The target is a protein-tyrosine-phosphatase from Agaricomycotina.

Target sequence: MSFSLPYKYINAEQLAEIIKSKPASALKEFAVVDVRDSDFVGGNIVSALNYPSDTFHASVDELVKKLESVPKVIFHCALSQARGPKAARIYAETRSHAIPNSPTQQEIYVLRDGFSGFQSKYRHDPELIEKFNKYYHD

Starting binder sequence: MSEKEIKKKEKKIKKIIKNFMKKKYGKEELKNLKIRFKVERENGKIKIIVKIRGIKKDDEVEYIAEKILRRIKGVKRIKLRFHPDVKTIIVYL

Predicted complex (target, then binder):
């Protein structure tokens, strides 16, 4: 039996389309989960939920419940090369055990290149990024 | 890019790593830290390969890498590799 990852990657453009297609639908049609911890500064993706990686295990049960019927959940950190993928895996495993017969076929994603990549492309778009601070990033 | 400019960037990278480890784990932990640099040139592009022994968690490597991306001038992209004994930060200039 082969295993696949419990999440897929999406790029910045794909996430921007999701956010802009239904901007009033955050926490209904999609959720962005930013797992940055002390580096959760210099702005964030609009409506993002911050669930810091260093305490994610303690918070993940509550998050699974909060997002139970949300069709698309997108995880990311600063670069999405360690914390984001790890959080997405923990979340997916926790959800699978907690609601194994959920009617919601939830798509779990990791944002490729994280907030660093997203802000480099969309830092000037207030529909996508809030609280942006160019001096932190430049 | 000159060899002198590259060495300057290596010094800054080393400082970022050491400051992180000192702040989180204390000055004594620096004795367990080994940092090696290798420079590769490929298709007109330069990359600095940073190999680190003594980092305790993969998450910390990503945190350090984000600081490198933000603070070191000219860094365009970073790739990370996580081996049990050696963590690698590949810095693309």

All structures and outcomes described here are computed predictions that have not been verified by measurement.

Introducing R70N is predicted to lower binding to the target. In the starting design, which serves as the first reference, Arg70 on binder helix 3 hydrogen-bonds to target Tyr136 and rests against Tyr136 and His137. The candidate cannot be placed reliably, perhaps because asparagine is too short to reach these residues.

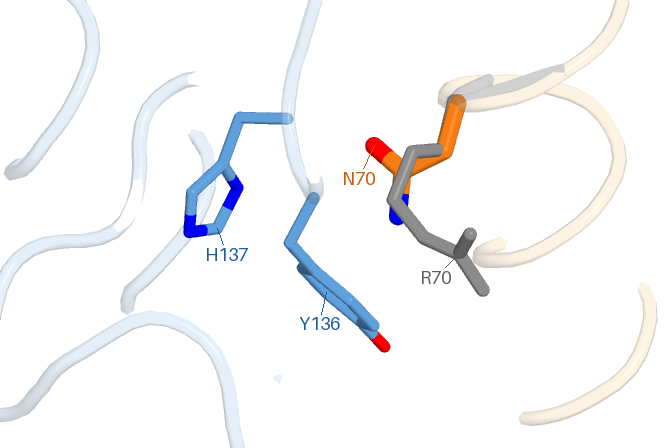
R70N overlaid on the reference pose, with the old side chain in gray, the new one in orange and target Tyr136 and His137 in blue. These views use one predicted model apiece and draw its polar contacts as dashes; the text follows the consensus of the predictions, so the two can differ.

Introduced into this binder, E62Y+Y63N+A65W+L69T is a large predicted setback for binding. Among these helix 3 residues, Glu62 is the most engaged, hydrogen-bonding to the backbone of target Ser80, Gln81 and Arg83 and forming a salt bridge with Arg83. No dependable arrangement emerges for the candidate. Losing that carboxylate is a plausible cause, although the mutations cannot be separated.

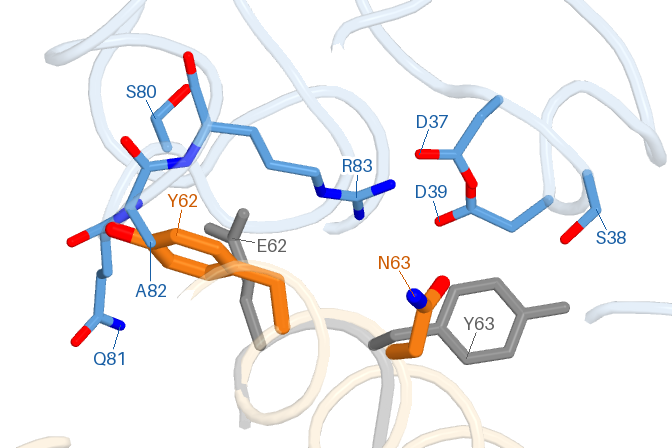
E62Y and Y63N overlaid on the reference pose, with target Asp37 to Asp39 and Ser80 to Arg83.

Variant Y63Q+A65T+R70G+I78T is predicted to be affinity-lowering. It removes binder Tyr63, which hydrogen-bonds to target Ser38 and lies against Asp39, along with the binder's Arg70. It also alters Ile78 on binder strand 3, whose backbone bonds to target Gln81. The new contacts are uncertain, and no single mutation can be blamed.

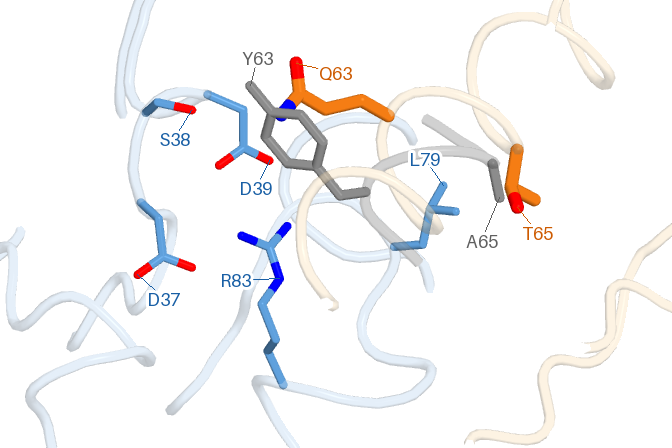
Y63Q and A65T, with target Asp37 to Asp39, Leu79 and Arg83.

With L69K, the modelled association of this binder with the target seems to improve. Leu69 on binder helix 3 only grazes target Leu79 and Ser116, whereas lysine forms a hydrogen bond to Ser116. A long side chain ending in a donor probably suits this polar partner better than a hydrocarbon does. The candidate becomes the reference.

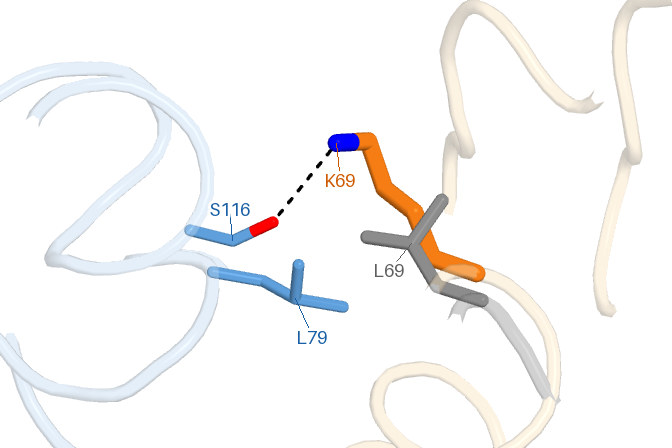
L69K, with target Leu79 and Ser116.

Introducing E62D is expected to lower binding sharply. Binder Glu62 hydrogen-bonds to the target backbone from Ser80 through Arg83. Aspartate keeps the salt bridge to Arg83 and the backbone bonds to Ala82 and Arg83, but loses those to Ser80 and Gln81, while binder Tyr63 loses contact with target Asp37 and Arg83. Since the charge is unchanged, the extra reach of glutamate appears to matter.

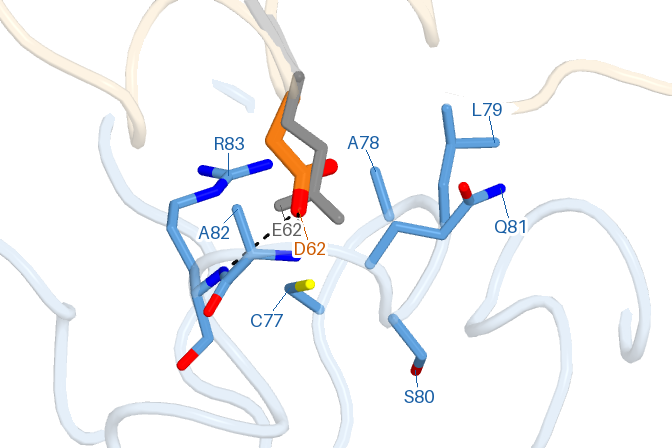
E62D, with target Cys77 to Arg83.

Introduced into the reference, D59Q+E62L+Y63H+F82Y is a major setback for computed binding. The mutations neutralize binder Asp59 and Glu62, the salt-bridge partners of target Lys86 and Arg83, and alter binder Phe82, which lies against target Gln81 and Ala82. The candidate has no trustworthy placement. The lost charges may contribute, but their effect is not isolated.

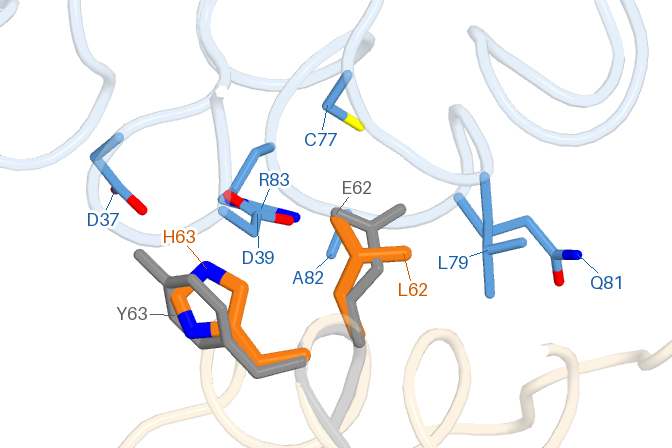
E62L and Y63H overlaid on the reference pose, with target residues including Asp37, Cys77 and Arg83.

Variant K67L is predicted to be strongly affinity-lowering. Neither lysine nor leucine at this helix 3 position makes a lasting contact with the target. Binder Tyr63 exchanges its contacts with target Asp37 and Arg83 for a hydrogen bond to Ser38, and binder Glu62 gains contacts with target Cys77 and Leu79. These shifts do not explain so large a loss.

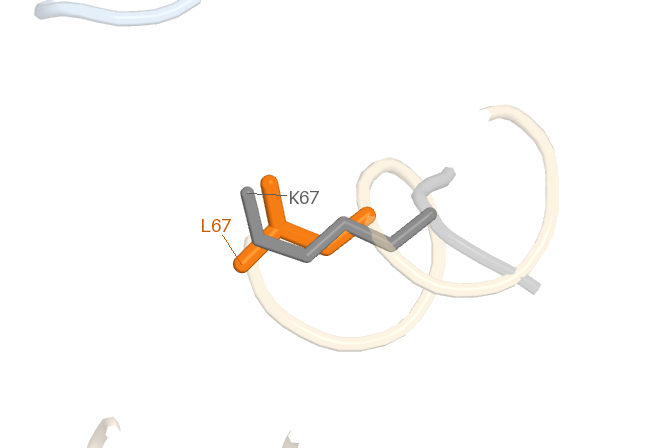
K67L, with no target residue near enough to be drawn.

With R70A+I78F+K79R+L80P, the modelled association seems to deteriorate markedly. In the reference, the backbones of Ile78 and Leu80 on binder strand 3 hydrogen-bond to target Gln81. Proline lacks an amide hydrogen and tends to distort strands, and alanine lacks the reach of binder Arg70. Either could contribute, but the candidate's position on the target is unresolved.

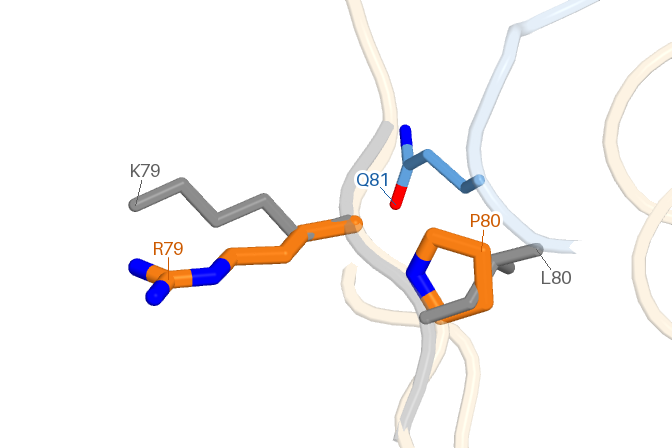
K79R and L80P overlaid on the reference pose, with target Gln81.

Introducing R70N, now alongside L69K, is predicted to lower binding greatly. Binder Arg70 still engages target Tyr136 and His137 in this reference, and asparagine again yields no reliable complex. The hydrogen bond from binder Lys69 apparently cannot compensate.

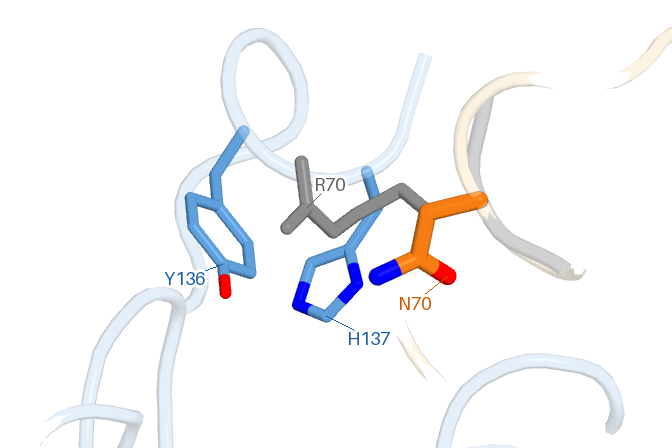
R70N overlaid on the reference pose, with target Tyr136 and His137.

Introduced together, D59S+Y63H+L80F+F82Y is a large predicted setback for binding. The set removes the binder's charge partner for target Lys86, replaces the tyrosine bonded to target Asp37, and enlarges the strand 3 side chains lying against target Gln81. The resulting geometry is too uncertain to show which change matters.

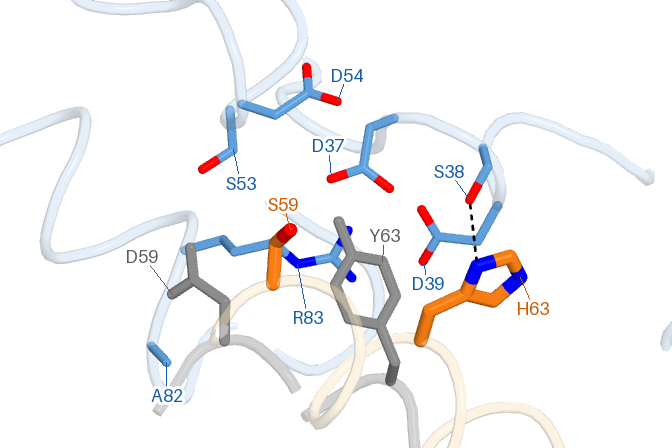
Y63H and D59S, with target residues including Asp37 to Asp39, Ser53 and Arg83.

Variant E66G is computed to be affinity-enhancing. Glu66 on binder helix 3 lies against target Ala78, whereas glycine only brushes target Leu79. Binder Glu62 gains contact with target Cys77 and Gln81 and a hydrogen bond to the Leu79 backbone, although binder Tyr63 and Phe82 lose their contacts with target Asp37 and Gln81, respectively. Removing the side chain may let the helix settle against the target loop, and it also removes a negative charge that sits near target Asp39 in the starting design. E66G joins L69K in the reference.

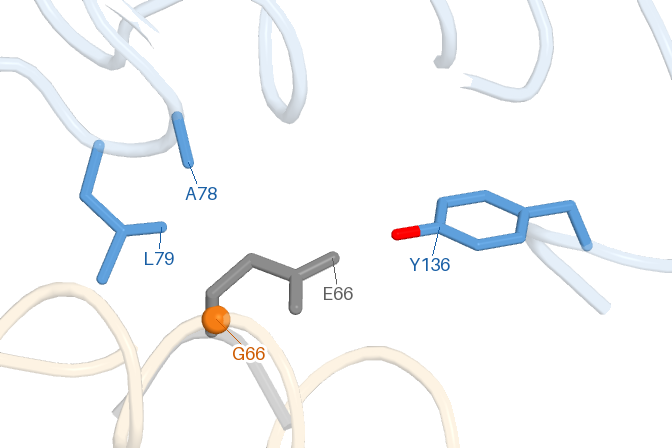
E66G, with target Ala78, Leu79 and Tyr136.

With Y63E, the predicted association seems to deteriorate. Binder Tyr63 hydrogen-bonds to target Ser38 and leans on Asp39 and Arg83. Glutamate still bonds to Ser38, but gives up the ring and brings a negative charge close to target Asp37 and Asp39. Repulsion and lost packing probably outweigh the new contacts made by binder Lys67 and Arg70.

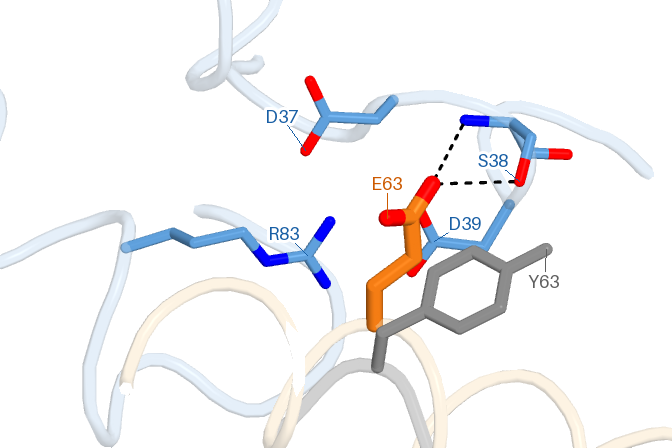
Y63E, with target Asp37 to Asp39 and Arg83.

Introducing D59I is expected to lower binding substantially. Asp59 on binder helix 3 forms a salt bridge with target Lys86 and a hydrogen bond to Ser53, and isoleucine retains only the contact with target Arg83. Binder Glu62 also loses its contact with target Cys77 and its bonds to the Leu79 and Ser80 backbone. A new salt bridge from binder Arg77 to target Asp113 does not compensate, suggesting that this polar site prefers an acid.

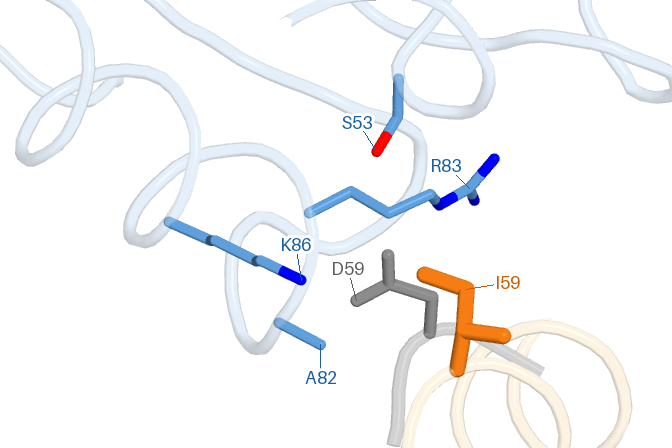
D59I, with target Ser53, Ala82, Arg83 and Lys86.

Introduced into the reference, Y63H+A65M+K69D+K79T is a severe setback for predicted binding. It replaces the binder lysine that bonds to target Ser116 with a short acid, adds bulk beside target Leu79 and removes binder Tyr63. No credible complex results, so the share of each mutation is unknown.

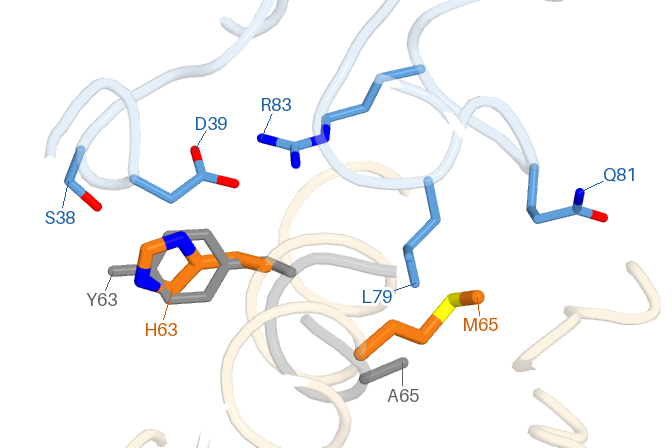
Y63H and A65M, with target Ser38, Asp39, Leu79, Gln81 and Arg83.

Variant I78Q is predicted to be strongly affinity-lowering. In this reference, binder Ile78 nestles against target Leu79 while its backbone bonds to target Gln81. Glutamine could in principle keep the backbone bond, yet the candidate cannot be positioned with confidence. The branched, nonpolar side chain may be needed to cover Leu79 or to hold strand 3 in place.

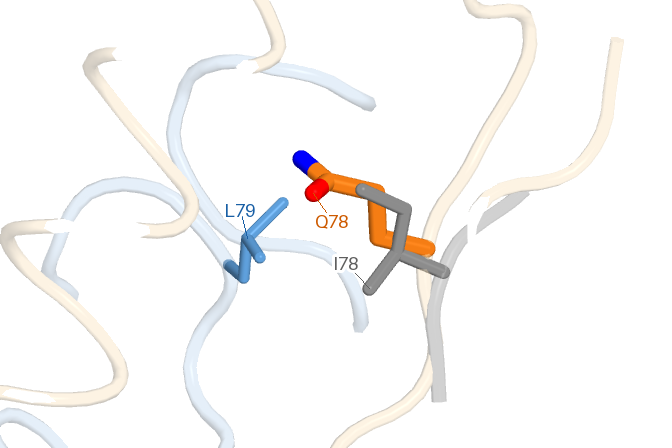
I78Q, with target Leu79.

With G66V, the modelled association seems to weaken. Valine makes fuller contact with target Leu79 than glycine does, and binder Tyr63 and Phe82 regain target Asp37 and Gln81. However, binder Glu62 loses target Cys77 and its bonds to the Leu79 and Ser80 backbone. Together with E66G, this suggests that bulk at binder position 66 hinders the seating of Glu62.

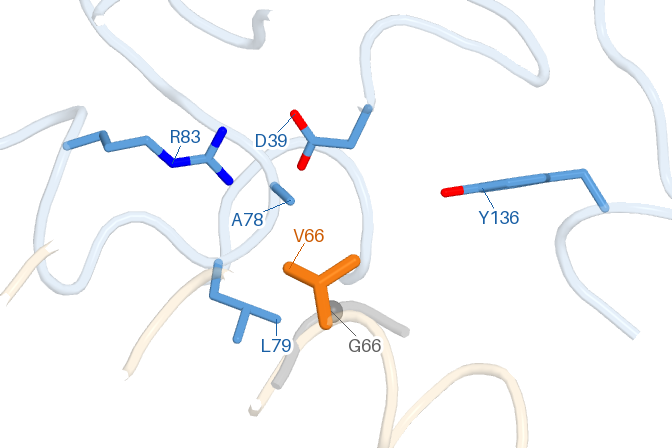
G66V, with target Asp39, Ala78, Leu79, Arg83 and Tyr136.

Introducing E29A+R36K+A65G+K67L is predicted to raise binding to the target. Binder positions 29 (helix 2), 36 (strand 1) and 67 make no persistent target contact before or after, and position 65 stays in marginal contact with target Leu79. The only gain is a contact between binder Phe82 and target Gln81, which hardly explains the result. No single mutation can be credited, and the earlier loss with K67L alone suggests that its effect depends on context. All four mutations are carried into the reference.

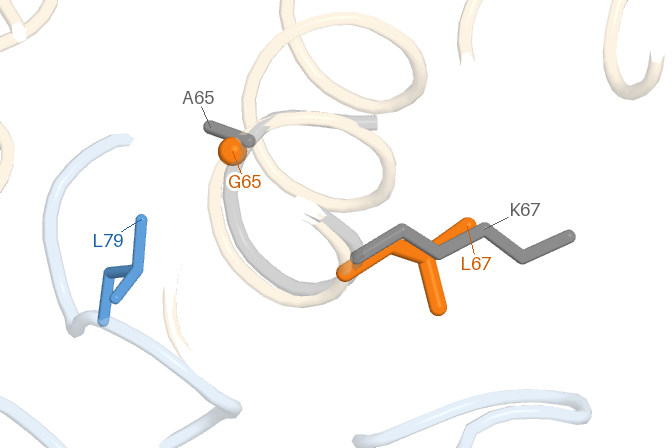
A65G and K67L, with target Leu79.

Introduced into this binder, E62D+R70E+L80Y+F82R is a large computed setback for binding. It shortens binder Glu62, reverses the charge beside target Tyr136 and His137, and replaces the nonpolar strand 3 side chains lying on target Gln81 and Ala82. The candidate's placement is unreliable. E62D is unfavorable alone in an earlier reference, but the other mutations may also contribute.

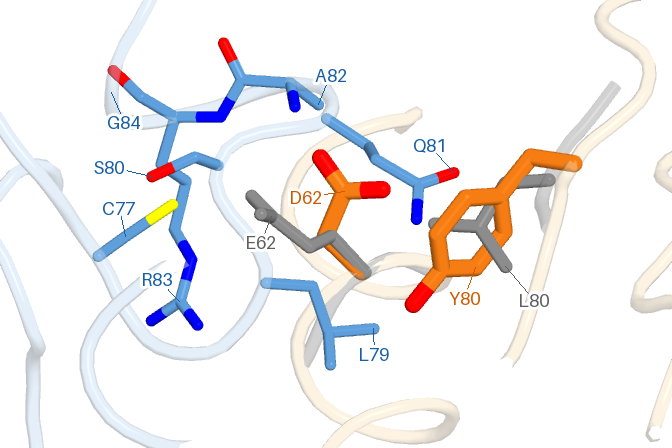
E62D and L80Y overlaid on the reference pose, with target Cys77 and Leu79 to Gly84.

Variant R70N, made in the current reference, is predicted to be strongly affinity-lowering. Here binder Arg70 hydrogen-bonds to the backbone of target Tyr136 and lies against His137. Asparagine once more leaves the complex poorly defined, consistent with a need for arginine's length or charge.

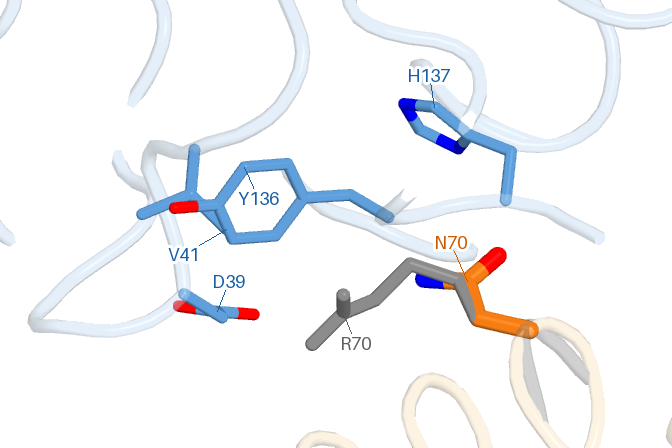
R70N overlaid on the reference pose, with target Asp39, Val41, Tyr136 and His137.

The best design carries E29A+R36K+A65G+E66G+K67L+L69K. It is predicted to bind far better than the starting design, and its interface is modelled with confidence.

Final binder sequence: MSEKEIKKKEKKIKKIIKNFMKKKYGKEALKNLKIKFKVERENGKIKIIVKIRGIKKDDEVEYIGGLIKRRIKGVKRIKLRFHPDVKTIIVYL

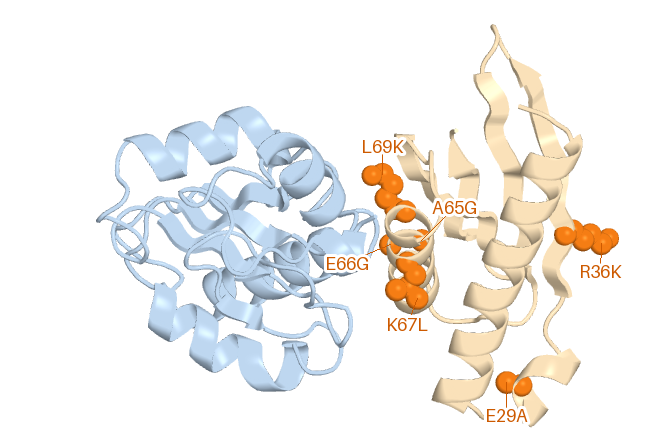
The final complex, with the target in pale blue, the binder in pale orange and the side chains that differ from the start as orange spheres.

The predictions favor a binder anchored by glutamate at position 62, long enough to hydrogen-bond along the target backbone from Leu79 to Arg83 while pairing with the charge of Arg83. On the same binder helix, they favor Asp59 opposite target Lys86, Tyr63 against target Ser38 and Asp39, Lys69 reaching target Ser116, and Arg70 beside target Tyr136 and His137. Glycine is preferred at binder position 66, probably because it leaves room for the target loop. On binder strand 3, the favored design has nonpolar Ile78, Leu80 and Phe82 against target Leu79, Gln81 and Ala82, with backbone bonds to Gln81, although only Ile78 is tested alone.

The predictions argue against shortening binder Glu62, placing a nonpolar residue at 59 or an acid at 63, adding bulk at 66, substituting asparagine at 70 and making position 78 polar. Leucine at binder position 67 is supported only in combination with the other retained mutations.